# A nanobody against uS10: a helix face and the loop beside it

A loop tyrosine, lying beside a helix that mixes lysines with hydrophobic side chains, was the most distinctive residue of this site. The target was small ribosomal subunit protein uS10 from Mycoplasmopsis pulmonis, and the binder was a 118-residue nanobody. Every structure and every verdict on binding here came from computation, not measurement.

Target sequence: MKKEKLAMKFKSFDHKLVDDAVKKVLILASKEKIDYSGPIPLPTKREIFTILRSVHVNKKSREQFERRTYKRFIVFNNPGPKFVEILKRTEMPAGVEVEFKVK

Starting nanobody: QVQLVESGGGLVQAGGSLRLSCAASGSISSIYIMGWYRQAPGKERELVAAIFVDDGDTYYADSVKGRFTISRDNAKNTVYLQMNSLKPEDTAVYYCAARLRNRGDPYWGQGTQVTVSS

The predicted pose of the binder on its target:
Amino acid sequence: MKKEKLAMKFKSFDHKLVDDAVKKVLILASKEKIDYSGPIPLPTKREIFTILRSVHVNKKSREQFERRTYKRFIVFNNPGPKFVEILKRTEMPAGVEVEFKVK
Amino acid sequence: QVQLVESGGGLVQAGGSLRLSCAASGSISSIYIMGWYRQAPGKERELVAAIFVDDGDTYYADSVKGRFTISRDNAKNTVYLQMNSLKPEDTAVYYCAARLRNRGDPYWGQGTQVTVSS
Repeated sequence: MKKEKLAMKFKSFDHKLVDDAVKKVLILASKEKIDYSGPIPLPTKREIFTILRSVHVNKKSREQFERRTYKRFIVFNNPGPKFVEILKRTEMPAGVEVEFKVK
Repeated sequence: QVQLVESGGGLVQAGGSLRLSCAASGSISSIYIMGWYRQAPGKERELVAAIFVDDGDTYYADSVKGRFTISRDNAKNTVYLQMNSLKPEDTAVYYCAARLRNRGDPYWGQGTQVTVSS
């Protein structure tokens, strides 16, 4: 019988929110006795926004703003339909984006 | 490999207290979650309490909230479960578990019997 895996990605601009969401899901997996790998921190996406400010034609000043997107990755082994429903009904903190992939 | 050794189980009267200990050894640097499960006769093993190693956040099953406290001594890599106001329905084999950050299967201890008499 083929074993199914469900990948779950968490994204947020706030590392505390993403980690809290991960912990909530891990507790649910522990309660349902679902085997999983992770959480694995994926590379943080860094976006640098540069604003050019000029008081005079020959003068340039700039300010840089950085936005970081924190990402976490979990794979569930043979989660079953009950656990999938629990995950779908679970409310995530505002500001956390969650994505599922079947592997 | 991670080895988990439980201690502190025993027989206690209802209303009494016990403190379980779980010492972790081996390749323990990747441990992310430690916790306690219990299995009563004829029932499935259930999660009782868990503690996250990185910041100490805790979880408790509804049936034990306010009575049980999980804690961790990072220097000794030991997790404790303080069980107060024990009830006969708390009678079970208690298992320590540890999960590594990058591995899915928990490591289990051998279990320790807790028996609460009325």

Numbering runs sequentially along each chain, with no antibody scheme. All edits were on the nanobody, and each mutant was built on, and compared with, the current lead.

## The rim of the site

In the starting model, CDR2 covered the target helix around K23 and I27. CDR3 ran along the target loop containing Y36, and CDR1 reached between the two.

Y32D/I33L/D105Q was predicted to impair binding severely. In CDR1, Y32 had rested on the target's L26 and P39, and I33 on L26, while CDR3's D105 had sat near the target's D35. The mutant gave no reliable pose. Putting a charge against hydrophobic residues may have been costly, though the three edits could not be separated.

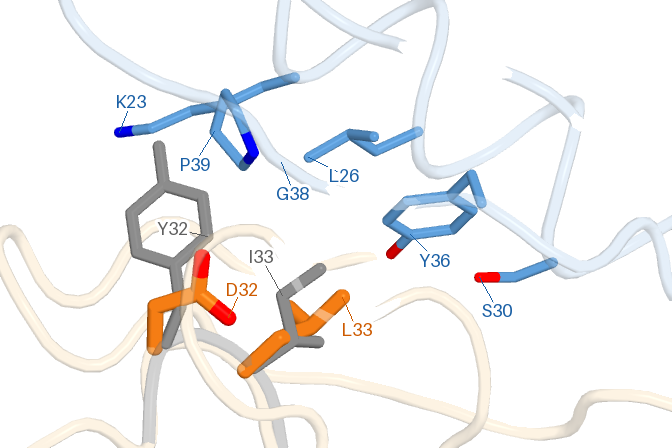
Y32D and I33L overlaid on the earlier pose near target L26, Y36 and P39, with old side chains gray, new ones orange and target residues blue. Only one of the repeated predictions is pictured each time, with dashes for its possible hydrogen bonds; a bond that most other predictions lack is treated as absent in the text.

F52Y/D54E also brought a large predicted loss of binding. In CDR2, F52 had packed against the target's K23 and I27, and D54 had formed a salt bridge with K23. Both edits look conservative, yet the model could not place this mutant with confidence. An added hydroxyl or a longer acid may have fitted poorly against the helix.

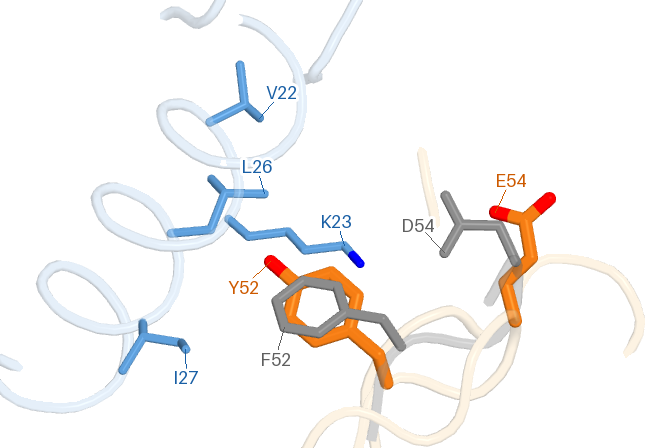
F52Y and D54E beside target K23, L26 and I27.

D57P/R99K/N102T was predicted to impair binding. D57 had paired with the target's K23 while lying near the like-charged D20, R99 had leaned on the target's Y36, and N102 had only grazed the loop. With no dependable pose, the cause stayed open, although proline can strain a loop and lysine lacks arginine's flat, stackable tip.

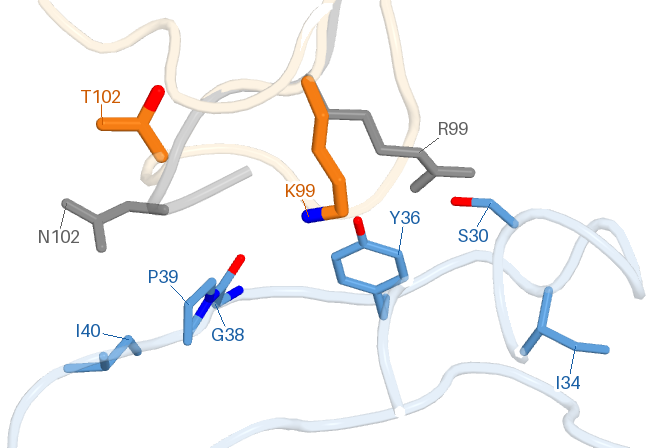
R99K and N102T overlaid on the earlier pose near target S30, Y36 and P39.

## CDR1 and CDR3 along the target loop

D105Q alone was predicted to improve binding. The aspartate had faced the target's D35, acid against acid. Glutamine packed on D35 and hydrogen-bonded to it through its own backbone, so relief of charge repulsion was the likely reason. This mutant became the current lead.

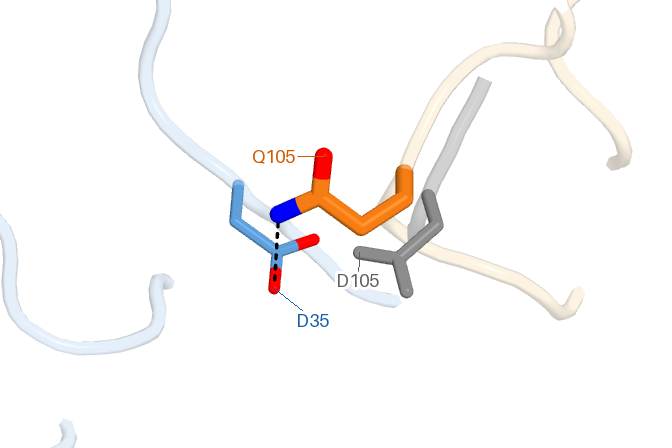
D105Q next to target D35.

Adding I33L/L100D/G104A improved predicted binding again, and all three edits were kept. L33 gave up I33's contact with the target's L26 and only brushed S30 and Y36. D100 made no lasting contact, where leucine had barely reached the target's G38, and A104 kept glycine's backbone hydrogen bond with the target's Y36.

The clearer change was at the nanobody's Y32, which gained packing on the target's Y36 and hydrogen bonds to Y36 and the G38 backbone, while Q105 lost its backbone bond. The loops may have settled into a better fit. With I33L and D105Q both accepted, Y32D became the main suspect in the first mutant.

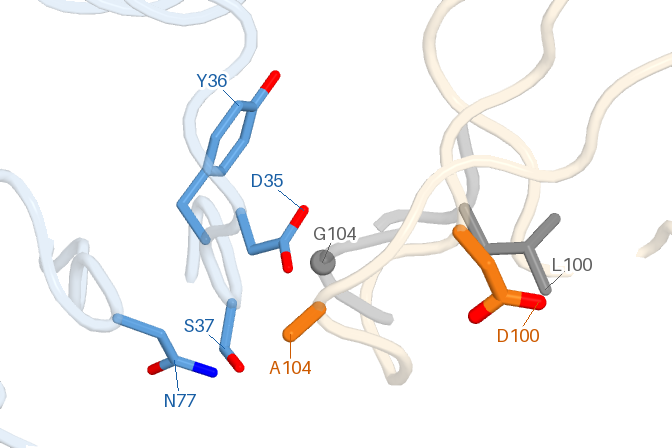
G104A and L100D, with target D35, Y36, S37 and N77.

Y32N/P106I was predicted to improve binding and became the current lead. N32 lost the tyrosine's packing and hydrogen bonds, barely reaching the target's G38 and P39, and Q105 let go of D35. In exchange, I106 packed on the target's K33, where proline had only skimmed D35. The nanobody's R101 also settled on the target's G38, and A104 on Y36. These CDR3 gains may have outweighed the losses, but neither edit was tested alone.

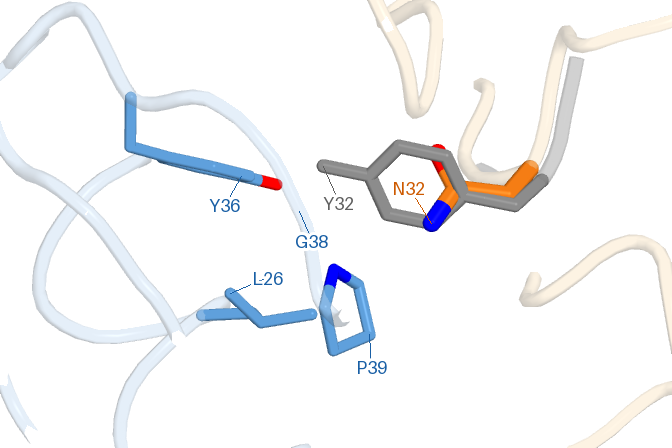
Y32N near target L26, Y36, G38 and P39.

For R99F, the prediction was a sharp loss of binding, with no trustworthy pose. In the current lead, R99 hydrogen-bonded to the target's S30 and the I34 backbone while packing on Y36. Phenylalanine could offer a flat surface but neither hydrogen bond, which suggested that this spot needed polar groups as well as bulk.

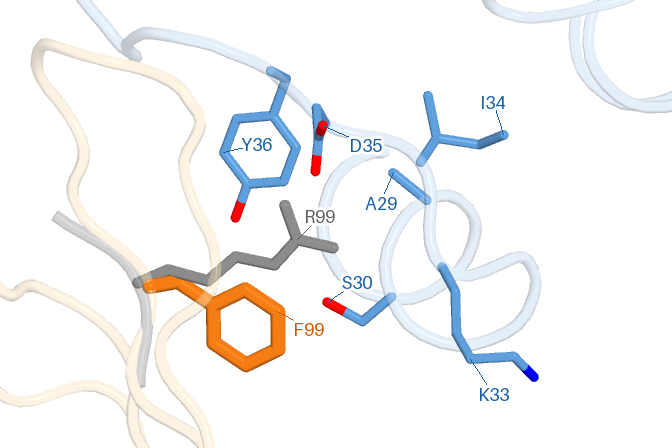
R99F overlaid on the earlier pose among target S30, I34 and Y36.

N32H was predicted to improve binding and was carried forward. Where asparagine had hardly touched the target loop, histidine packed on Y36 and P39 and hydrogen-bonded to Y36 and the G38 backbone. A compact polar ring apparently recovered much of what tyrosine had provided in the earlier lead.

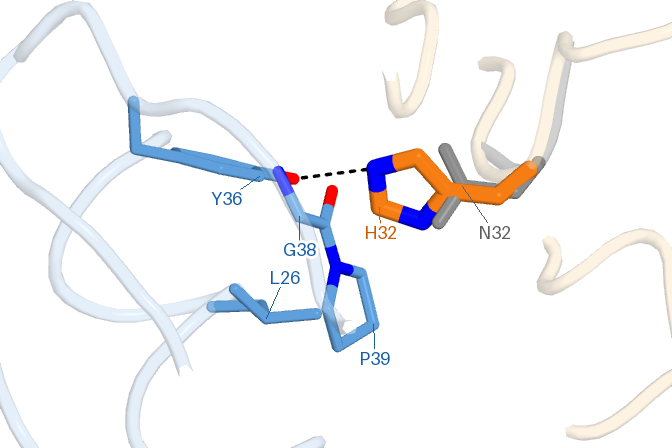
N32H near target Y36, G38 and P39.

D100N/R101L left predicted binding about the same and was not kept. Position 100 hardly engaged the target either way. L101 still packed on the target's G38 but lacked R101's hydrogen bonds to the G38 and P39 backbone. The nanobody's H32 also lost its bond to G38, while Q105 regained packing on D35. Those bonds at the loop's edge seemed dispensable.

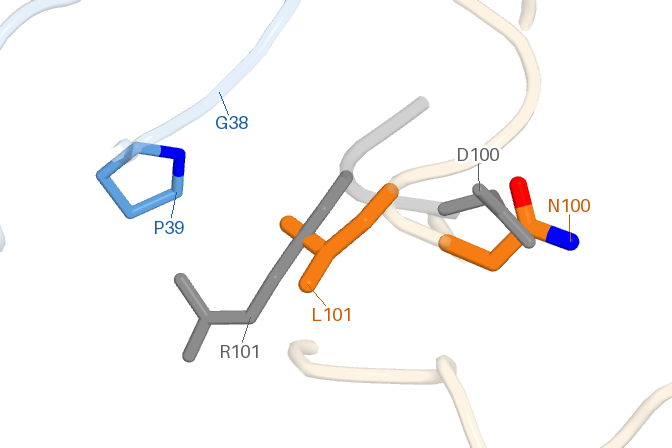
R101L and D100N by target G38 and P39.

## CDR2 on the helix, and the neighboring loops

F52I/D55N/Y59S was predicted to impair binding greatly. On the target helix, F52 had covered K23, L26 and I27, D55 had formed a salt bridge with K23, and Y59 had packed on I27 and K31 and hydrogen-bonded to K31. None of the replacements held a steady contact. The pose shifted, and the framework's W108 left the target's K33. Removing two rings and a charge together probably took away too much of the grip on the helix.

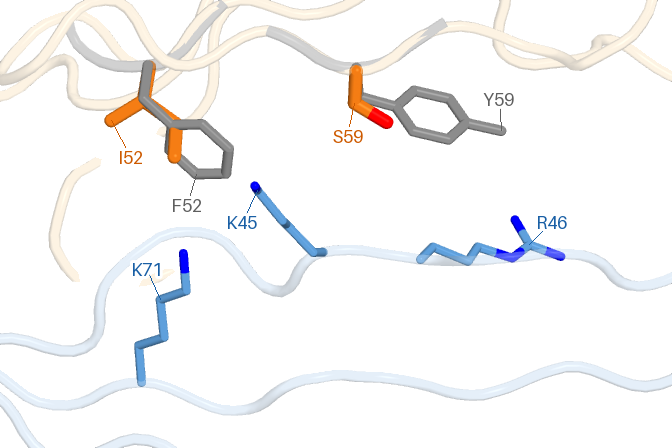
F52I and Y59S, with the old binder overlaid on the new pose near target K45, R46 and K71.

R103K made no real difference to predicted binding, so the current lead stayed. Arginine and lysine both barely reached the target's Y36, as expected of a peripheral position.

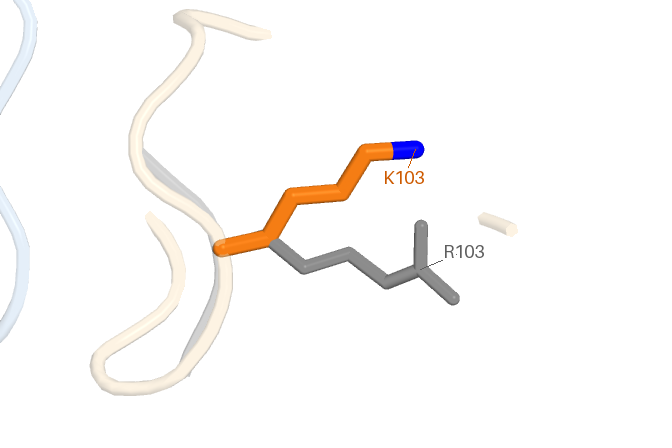
R103K, with no target residue close enough to be drawn.

Predicted binding was heavily impaired by F52Y/D57S/I106F, which yielded no credible pose. The edits disturbed F52's packing on the helix, D57's salt bridge with the target's K23, and I106's contact with the target's K33. This was the second loss involving F52Y, suggesting that a hydroxyl suited that hydrophobic patch poorly, though other edits accompanied it both times.

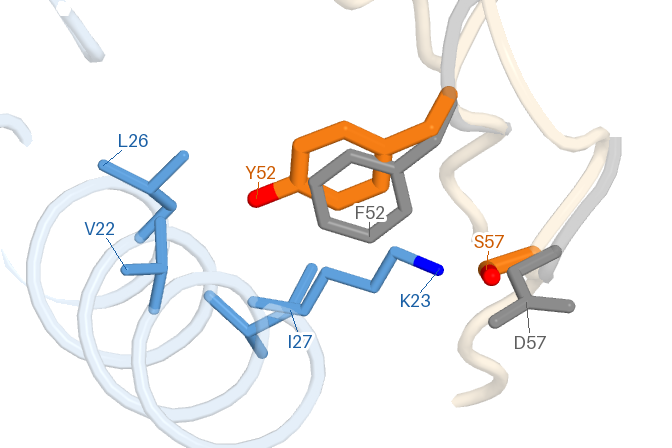
F52Y and D57S overlaid on the earlier pose at target K23, L26 and I27.

D57E/D100Q was likewise predicted to impair binding severely, and its placement was uncertain. D57 had bridged to the target's K23 close to D20, whereas D100 had scarcely touched G38. A longer acid might have pushed its charge toward the target's D20, but the contacts did not explain so large a loss.

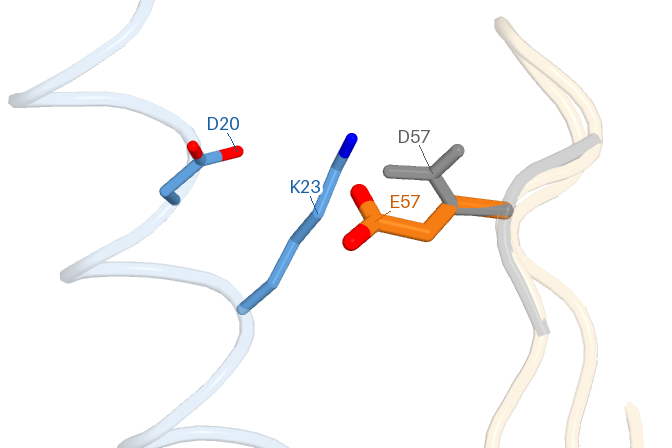
D57E overlaid on the earlier pose near target D20 and K23.

Y59F/R103Y was roughly neutral for predicted binding and was set aside. F59 kept the packing on the target's I27 and K31 without the hydrogen bond to K31, and Y103 stayed as marginal to the target's Y36 as arginine had been. At position 59, the ring seemed to matter more than the hydroxyl.

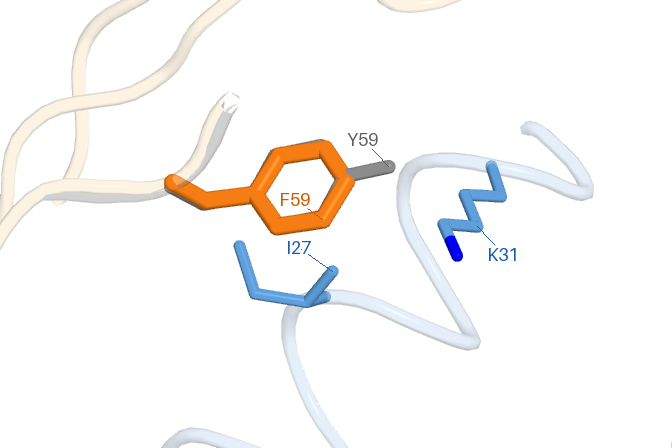
Y59F against target I27 and K31.

L33V was predicted to impair binding. Leucine had lightly touched the target's S30 and Y36, whereas valine only brushed Y36, and the nanobody's W108 lost its packing on the target's K33. The shorter, beta-branched side chain may have supported the surrounding loops less well, since little direct contact was at stake.

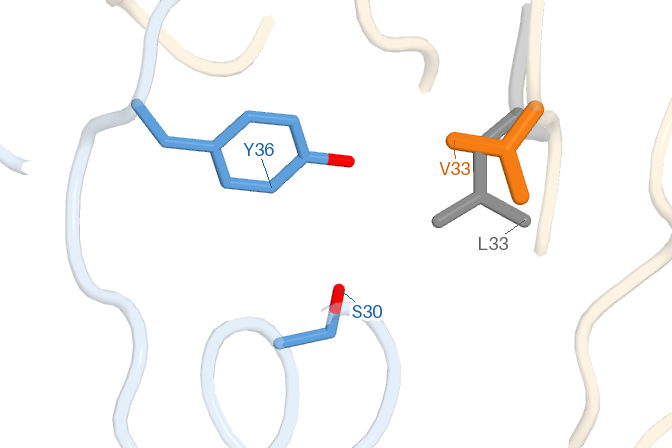
L33V near target S30 and Y36.

With D57N, predicted binding was essentially unchanged, and the edit was not adopted. Asparagine gave up the salt bridge with the target's K23 but also removed the repulsion with D20. The nanobody's D54 took up pairing with K23, and R101 gained packing on the target's P39. A neighboring acid could apparently stand in, so losing this charge alone was unlikely to explain the earlier D57P and D57S mutants.

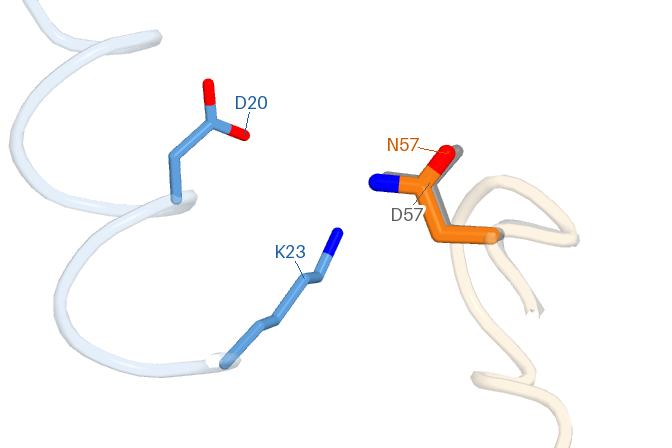
D57N near target D20 and K23.

## The seam between helix and loop

H32Y/L33Y was predicted to impair binding strongly. Y32 lay on the target's L26 and P39 without histidine's bonds to Y36 and G38. Y33 packed on and hydrogen-bonded to the target's S30, which leucine had only grazed, and R99 gained a bond to Y36. However, the framework's Y37 lost its packing on the target's K33, and L47 came off S30 and K31. Tyrosine at 32 had been accommodated beside L33 before, so the bulkier Y33 may have wedged the framework away.

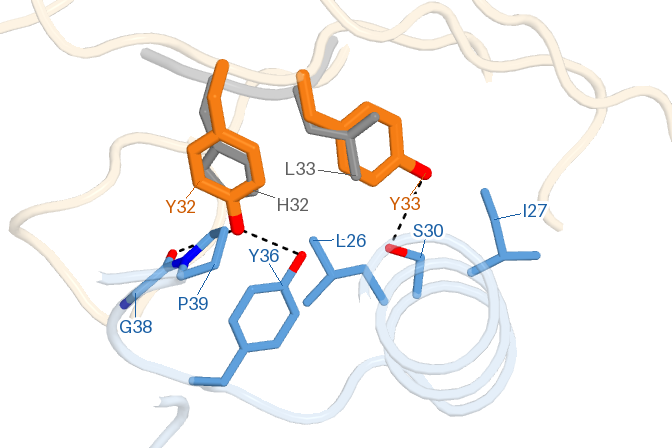
H32Y and L33Y among target L26, S30, Y36 and P39.

A large drop in predicted binding followed H32I/F52Y/I106Q, for which no pose was convincing. Isoleucine could not make H32's side-chain hydrogen bonds to the target loop, tyrosine again altered the ring lying on the helix, and glutamine replaced the hydrophobic partner of the target's K33. Any of the three could have contributed.

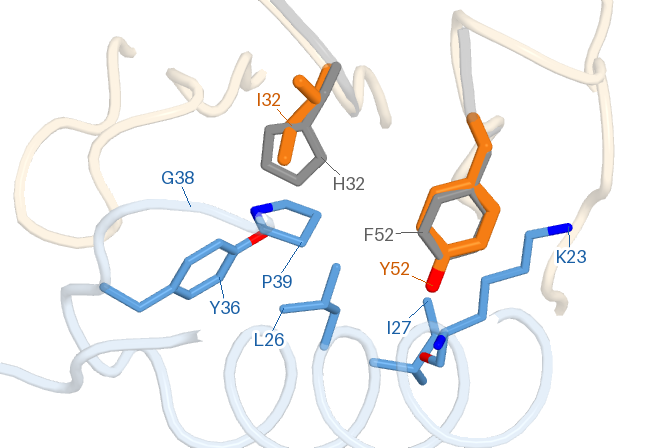
F52Y and H32I overlaid on the earlier pose near target L26, I27, Y36 and P39.

L33M/R99M/A104Y was predicted to impair binding markedly. M33 made only glancing contacts, as leucine had. M99 still packed on the target's Y36 but lost the hydrogen bonds to S30 and I34. Y104 reached the target's S37, V75 and N77 but lacked alanine's backbone bond with Y36, and the framework's Y37 came off the target's K33. The wider contact apparently did not make up for the lost hydrogen bonds.

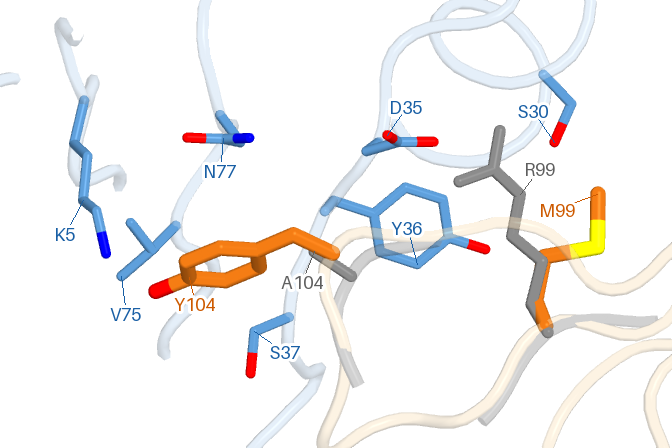
A104Y and R99M near target S30, Y36, V75 and N77.

## What this surface asked of a binder

The best design was the lead established by N32H. It differed from the start by Y32H/I33L/L100D/G104A/D105Q/P106I and was predicted to bind far better, with a confidently modelled interface.

Final nanobody: QVQLVESGGGLVQAGGSLRLSCAASGSISSIHLMGWYRQAPGKERELVAAIFVDDGDTYYADSVKGRFTISRDNAKNTVYLQMNSLKPEDTAVYYCAARDRNRAQIYWGQGTQVTVSS

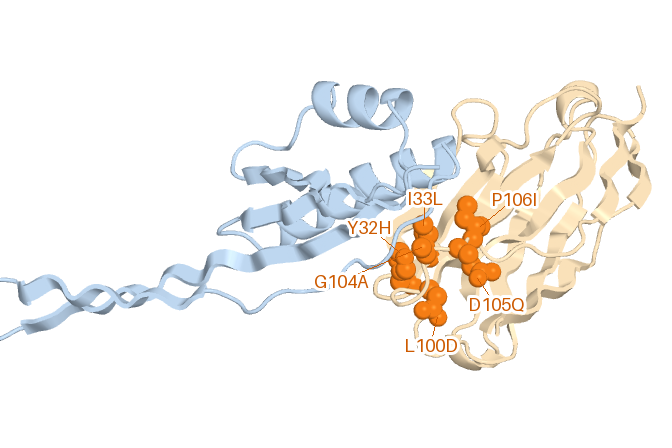
The whole final complex, with the target pale blue, the binder pale orange and side chains that differ from the start as orange spheres.

Around the target's Y36, the predictions favored a polar ring such as histidine at nanobody position 32 and arginine at 99, bonding to the target's S30 and I34. They also favored a small residue at 104 that kept the backbone bond with Y36, a neutral residue at 105 near the target's D35, and leucine at 33.

On the helix, they favored phenylalanine at 52, an aromatic ring at 59 and CDR2 aspartates within reach of the target's K23. The target's K33 was held by the nanobody's I106 and by framework residues Y37, R45 and W108. Positions 101 and 103 looked more forgiving.

The predictions argued against an acid facing the target's D35, and against valine or phenylalanine at nanobody positions 33 and 99, respectively. On less direct evidence from combined edits, they also disfavored aspartate at 32, tyrosine at 33, 52 or 104, and glutamate at 57.